An antibody Fv against a bacterial HIT family protein

The target was a HIT (histidine triad) family protein from Gammaproteobacteria. Its binding site was made mostly of loops, with small contributions from helices and a strand, and mixed hydrophobic side chains with charged ones.

Target sequence: MSVKLHPQLQADTYTLGQICDCTLLLHKNALIPWFILVPDTNENEIFKLTANHQAQINNATNQLAHFVESHFKTDKLNIATIGNIVAQLHIHIIGRFTDDFCWPAPVWGQADFAEYKEQDLLSIKQTLIDNKLIFI

Starting Fv: VH: QVQLQQPGTELVKPGASVKLSCKASGYTFTNYNIHWVKQRPGQGLEWIGHIDPENGETNYNEKFKRMATLTVDKSSSTAYMQLSSLTSEDSAVYYCARSRPGPLNRFNYWGQGTSVTVSS VL: EIQMTQTTSSLSASLGDRVTISCRASQDISRYLNWYQQKPDGTVKLLIYYASILRSGVPSRFSGSGSGTDYSLTISNLEQEDIATYFCQQYDDDPLTFGGGTKLEIK

The two are predicted to dock like this:
Amino acid sequence: MSVKLHPQLQADTYTLGQICDCTLLLHKNALIPWFILVPDTNENEIFKLTANHQAQINNATNQLAHFVESHFKTDKLNIATIGNIVAQLHIHIIGRFTDDFCWPAPVWGQADFAEYKEQDLLSIKQTLIDNKLIFI
Amino acid sequence: QVQLQQPGTELVKPGASVKLSCKASGYTFTNYNIHWVKQRPGQGLEWIGHIDPENGETNYNEKFKRMATLTVDKSSSTAYMQLSSLTSEDSAVYYCARSRPGPLNRFNYWGQGTSVTVSS
Amino acid sequence: EIQMTQTTSSLSASLGDRVTISCRASQDISRYLNWYQQKPDGTVKLLIYYASILRSGVPSRFSGSGSGTDYSLTISNLEQEDIATYFCQQYDDDPLTFGGGTKLEIK
């Protein structure tokens, strides 16, 4: 059973599927590989979850991080929770490059935007399915 | 420093073949696609094709498919383009360039180009 | 295949000028367009991708704009090192195609 997404998360992202017990989202901005995990919970803070649930989220995060690094050939990952605008718990996993559009600044507050080609979205989703990282 | 090193000139007889090299350094060779681009004197640029050095997969502009063959040697971090059955129309500068995998394809580093002259 | 047209093949301007180089696609390319600079010695560099995103390290006097079929590169406060030929390139559909180039000269 997947969690109901906050409207702003739904509006800003494509839903790719489930990874472990999290909903996997891709931020619409194609300038950077920007994935978001949404755990199945009503809690807004990760430290309030059970130890078992935190371990499951960490496992999903690590699996996704390995995929992002190897698929996009990233120089660095940024992994963070913020939540100042959208309080629903969500973890950002962002592939970074030393020549990306805003290096070394974090991606928050940047106005630049590029759309994904449908072909590229389908390719990312298919690769995640082929690697058995997501299910629908 | 990312560099794509190409020999400066090649002189070739009509009907012959030539194998152009593009030696990569300063990055992980298998992480980026290598593209080849033709520029005739006083004219624009034409994309020939690209190769994924990790698995050897190629994609060609149909215009060049019958005359161009792209290969790589992972051990020397070198991409190659063989041009066959050359005519005077094939006299040009040939560039290699690399692109980052993923969306928003772009050629972020270029070699200096090899000038190929086809003459009898 | 998508045709890219740069109708101005040569452009003369003075140091300090603002110049605009145009590029038109034969169909909507949804901003999937790059700009390259080729110096007189043949050296080629990426300036702008996705129509308007400046590559890291490129001076801010370069900017790109446009959508649909019509795109432009603007150089403000022209400098001596900007003497080059400028090419647009689309990547919306294969084969990748380039404009014919615009050669920029200083008067």

All structures and outcomes here were computed, and no binding was measured in the lab. Each step mutated the parent, meaning the best design so far. Antibody residues are marked VH or VL, unmarked residues belong to the target, and numbering runs sequentially along each chain.

Step 1 combined VH N31L in CDR-H1 with VL Y50N in CDR-L2, and predicted affinity decreased sharply. The leucine rested against K73 as the asparagine had. VL Y50, however, had packed on A114 and hydrogen-bonded to the E115 backbone, and its shorter replacement only grazed F113 and A114. That looked the likelier cause, although the mutations were not separated.

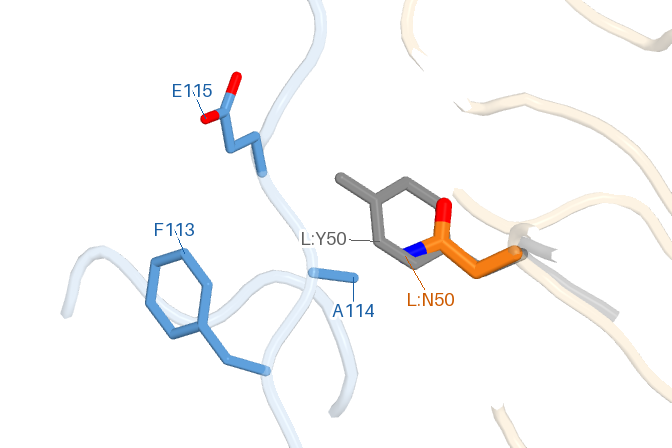
VL Y50N beside target F113, A114 and E115, with the old side chain gray, the new one orange and the target's residues blue. These views use one predicted model apiece and draw its polar contacts as dashes; only those that persist from model to model count as bonds in the text.

Step 2, VL Y32P in CDR-L1, ranked worse. The tyrosine had packed on K117 and hydrogen-bonded to the backbone of E115 and K117. Proline, which has no hydrogen-bond donor, kept only a glancing contact with K117. New salt bridges elsewhere apparently could not compensate.

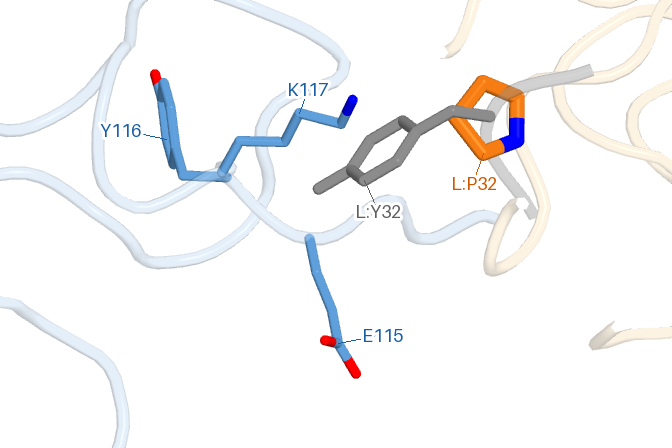
VL Y32P with target E115, Y116 and K117.

In step 3, VL I53S in CDR-L2 gave a much poorer predicted binder. Isoleucine had lain against L31 and D112, whereas serine just brushed D112 and F113, and VH L104 also lost contact with A114. A small polar side chain probably left this partly hydrophobic patch uncovered.

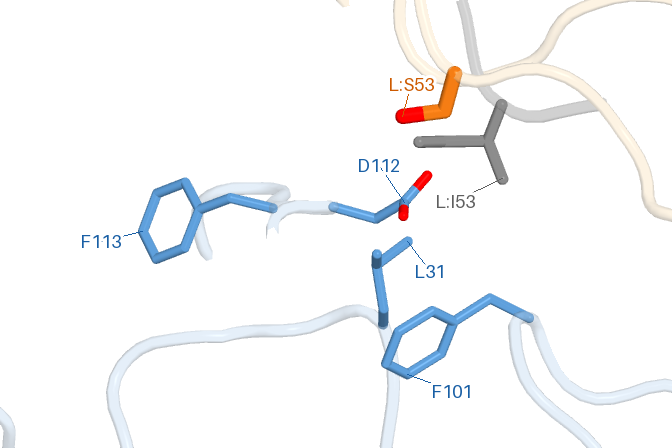
VL I53S with target L31, F101, D112 and F113.

Step 4 made VH G102L and VH L104I in CDR-H3, and the modelled interface improved. Glycine had made no steady contact, while leucine reached F72 and F97. The isoleucine kept the packing on A30, L31 and A114, and VH Y32 gained a hydrogen bond to D99. Extra hydrophobic burial was a plausible explanation, but neither mutation could be credited alone. Both were carried forward.

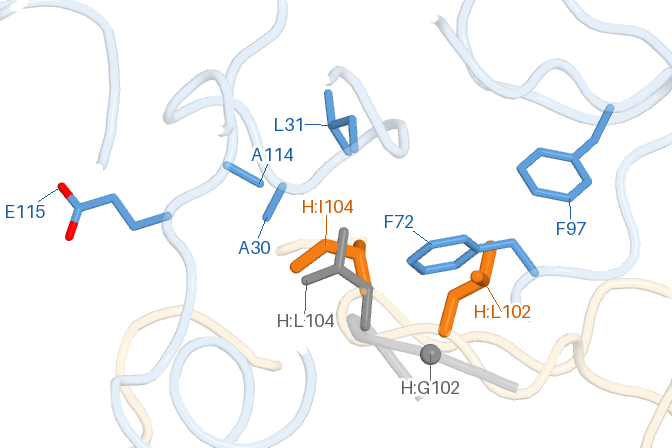
VH G102L and VH L104I with target A30, L31, F72, F97 and A114.

Step 5 paired VL Y32D with VL Y50Q and ranked far worse. The aspartate formed a salt bridge with K117 and the glutamine still touched A114, but both tyrosines' hydrogen bonds to the target backbone vanished. An exposed charge pair seemed a poor trade for two rings that could both pack and donate hydrogen bonds.

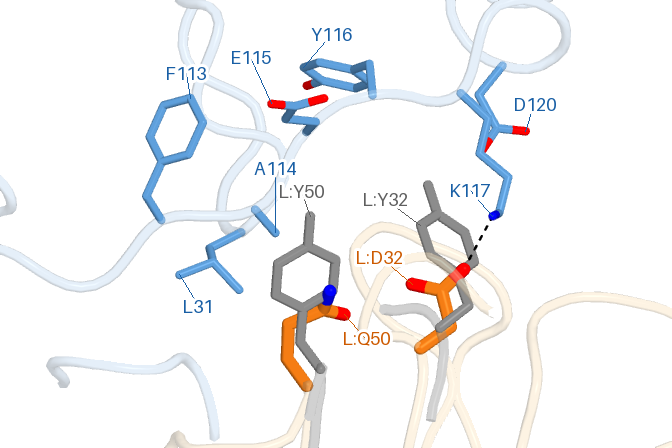
VL Y32D and VL Y50Q with target A114, E115 and K117.

With VH R100K and VH I104F in step 6, predicted affinity decreased. Lysine preserved the hydrogen bond to the K73 backbone and the packing on F97, but lost arginine's salt bridges to D75 and D99, perhaps for want of its broad, forked tip. The bulkier phenylalanine left A30 and A114 for I32, P33 and F72, keeping only L31. Either change could have been responsible.

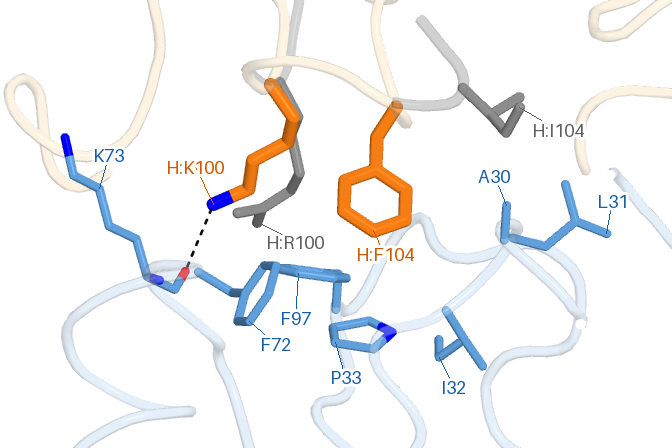
VH R100K and VH I104F with target A30, L31, I32, P33, F72, K73 and F97.

Step 7, VH R98Y in CDR-H3 plus VL I53N, was expected to reduce affinity. A salt bridge to D99 became a neutral hydrogen bond. The asparagine kept D112 and bonded to the F113 backbone but gave up L31, which VL Y49 picked up. As in step 3, new polar contacts did not appear to make up for what was removed.

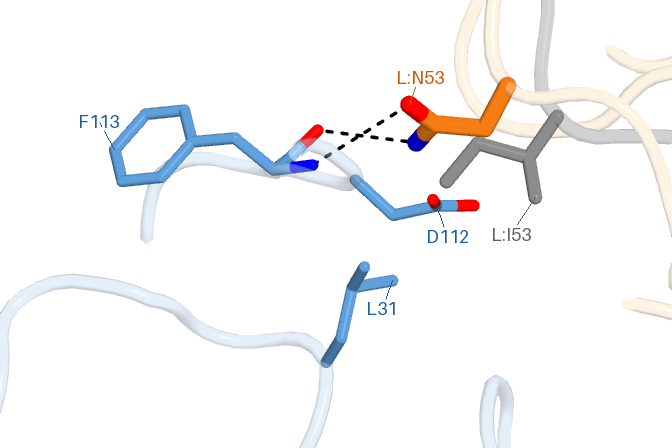
VL I53N with target L31, D112 and F113.

Step 8 introduced VH D52Q in CDR-H2 and VH I104A, and the modelled interface deteriorated badly. Neither new residue held a steady contact. Neutral glutamine gave up a salt bridge to K73, and alanine was presumably too short to reach A30, L31 and A114. The cost could not be divided between them.

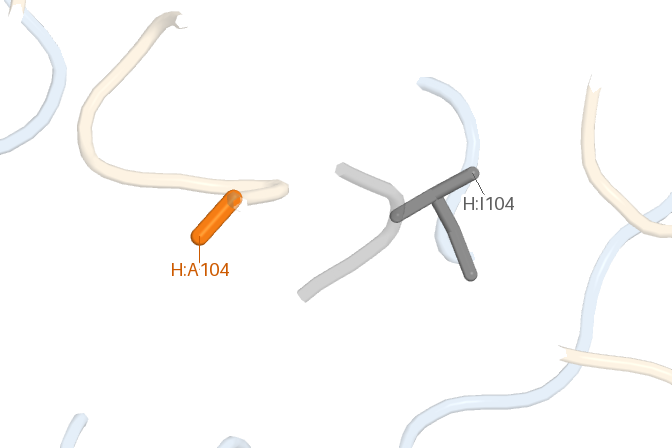
VH I104A, with the old binder laid onto the new pose and no target residue close enough to be drawn.

In step 9, VL Y32W ranked far worse. Tryptophan packed on E115 and K117 but made neither of tyrosine's backbone hydrogen bonds, and VH P103 came away from Y116 and D120. Aromatic character alone was evidently insufficient, suggesting that tyrosine's size and hydroxyl both mattered.

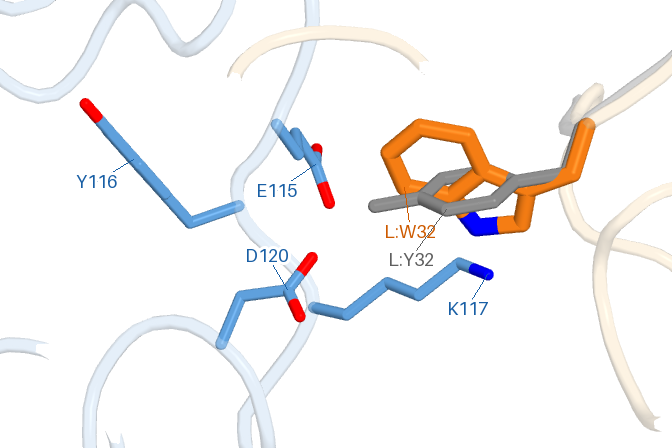
VL Y32W with target E115, Y116, K117 and D120.

Step 10, VH R106Y in CDR-H3, left predicted affinity about the same, so the parent stayed. Arginine's hydrogen bond to the D99 backbone gave way to a faint contact, while VH N31 gained a bond to the K73 backbone. The lost bond was either minor or offset.

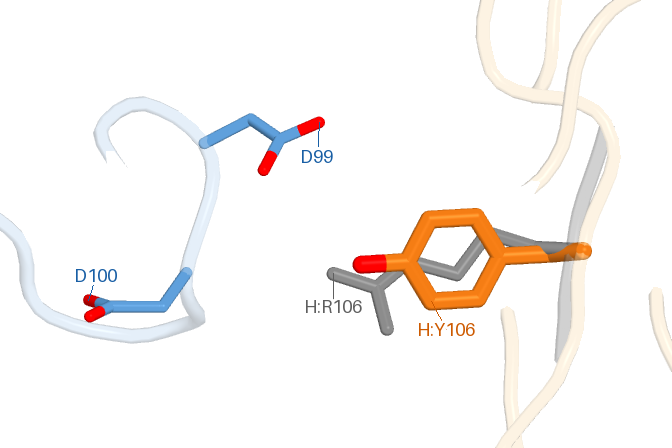
VH R106Y with target D99 and D100.

VH N31E in step 11 ranked level with the parent and was not kept. Glutamate packed on K73 just as asparagine had, but brought a negative charge near D75. Any attraction to the lysine may have been cancelled by that repulsion.

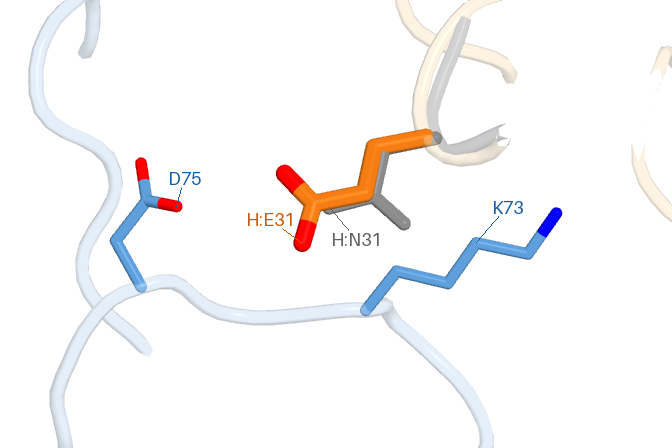
VH N31E with target K73 and D75.

Step 12 combined VH L102T with VL L96Y in CDR-L3, and the ranking hardly moved, leaving the parent in place. Threonine lost the packing on F72 and F97, and VL position 96 had no steady contact before or after. The contacts did not readily explain this tolerance, which cautioned against attributing step 4's gain to leucine alone.

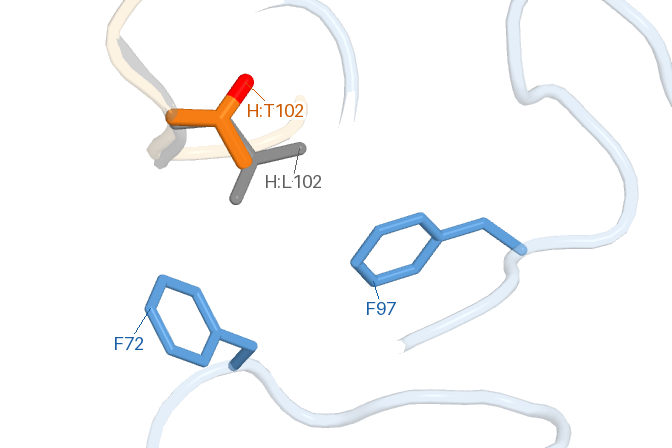
VH L102T with target F72 and F97.

In step 13, VH P103S in CDR-H3 produced a poorer predicted binder. Proline had packed on Y116 and D120, while serine held no steady contact. Its neighbours slipped too, VH L102 from F97 and VH I104 from A30 and L31, so the rigid ring may also have shaped the loop.

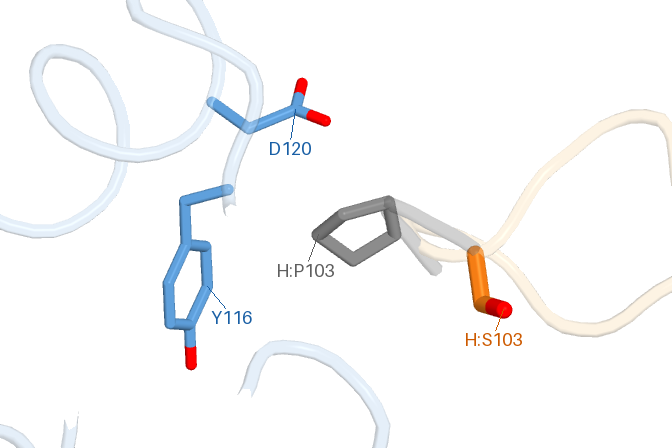
VH P103S with target Y116 and D120.

With step 14, VL D92Y in CDR-L3, predicted affinity increased. The main-chain hydrogen bond to K117 survived, and the salt bridge to that lysine was replaced by packing against it. Lysine's long hydrocarbon stem can lie along an aromatic ring, which may have been worth more than a solvent-exposed charge pair. The mutation joined the parent.

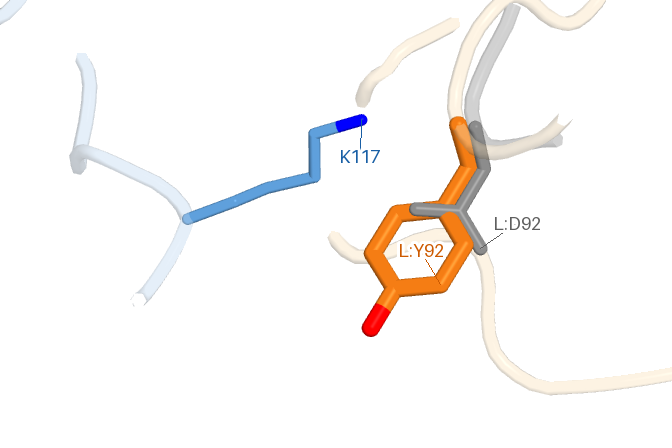
VL D92Y with target K117.

Step 15 made VH L102Y and the framework mutation VL Y49K, giving a far poorer predicted binder. The new tyrosine kept F72 but not F97, while VH P103 lost Y116 and VH I104 lost A30. The lysine dropped a light touch on L31. Since threonine had been tolerated at VH 102, crowding seemed likelier than the loss of F97 itself, though the lysine could also have been responsible.

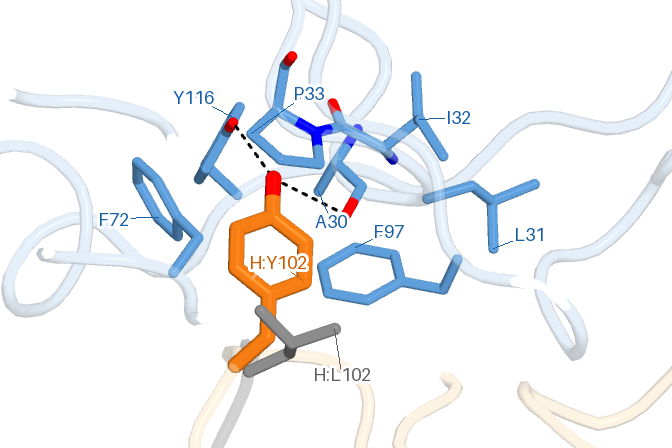
VH L102Y with target A30, L31, F72, F97 and Y116.

Step 16, VL Y50W, ranked worse. Tryptophan still packed on A114, but hydrogen-bonded to the backbone of F113 instead of E115. All three replacements tried here had lost the E115 bond, suggesting that tyrosine placed its donor particularly well.

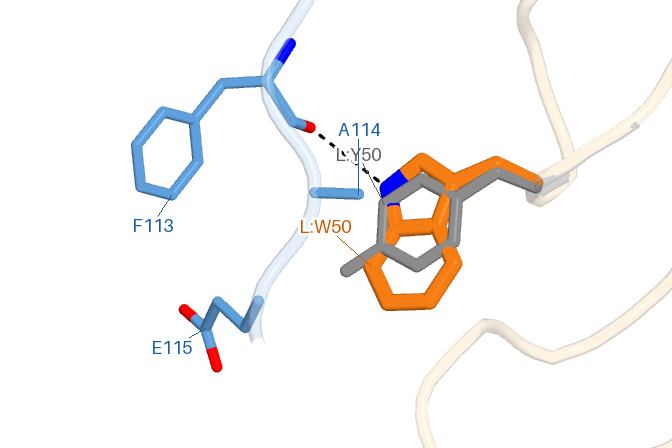
VL Y50W with target F113, A114 and E115.

The best design was the one from step 14, carrying VH G102L, VH L104I and VL D92Y. It ranked far better than the start, and its interface was predicted with confidence.

Final Fv: VH: QVQLQQPGTELVKPGASVKLSCKASGYTFTNYNIHWVKQRPGQGLEWIGHIDPENGETNYNEKFKRMATLTVDKSSSTAYMQLSSLTSEDSAVYYCARSRPLPINRFNYWGQGTSVTVSS VL: EIQMTQTTSSLSASLGDRVTISCRASQDISRYLNWYQQKPDGTVKLLIYYASILRSGVPSRFSGSGSGTDYSLTISNLEQEDIATYFCQQYYDDPLTFGGGTKLEIK

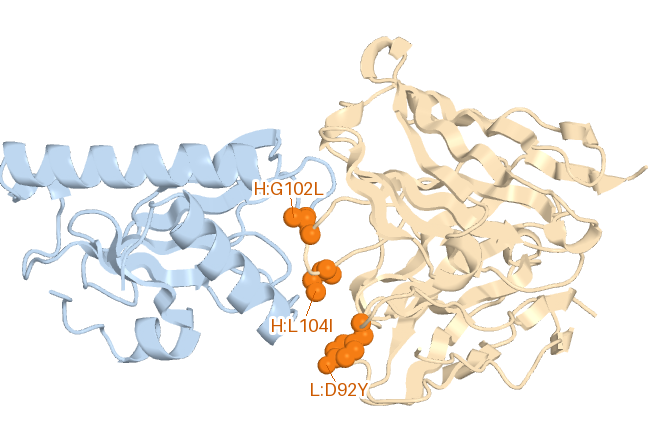
The whole final complex, with the target pale blue, the binder pale orange and the side chains that differ from the start as orange spheres.

Overall, the predictions favored tyrosines along the target's A114 to K117 stretch: VL Y32 and VL Y50 to hydrogen-bond to its backbone, and VL Y92 to pack on K117. They favored medium-sized aliphatic side chains around L31, supplied by VH I104 and VL I53, and proline at VH 103 against Y116 and D120. VH L102 covered F72 and F97, though it appeared less essential.

The preferred designs also kept complementary charges, with VH D52 and VH E54 at K73, VH R98 at D99, and VH R100 at D75 and D99. The evidence there was weaker, coming only from paired mutations or, for VH E54, from contacts alone. VH 31 and VH 106 each tolerated a substitution. The changes to avoid, according to the predictions, were tryptophan in place of VL Y32 or VL Y50, small polar residues at VL 53 or VH 103, and probably large rings at VH 102 or VH 104.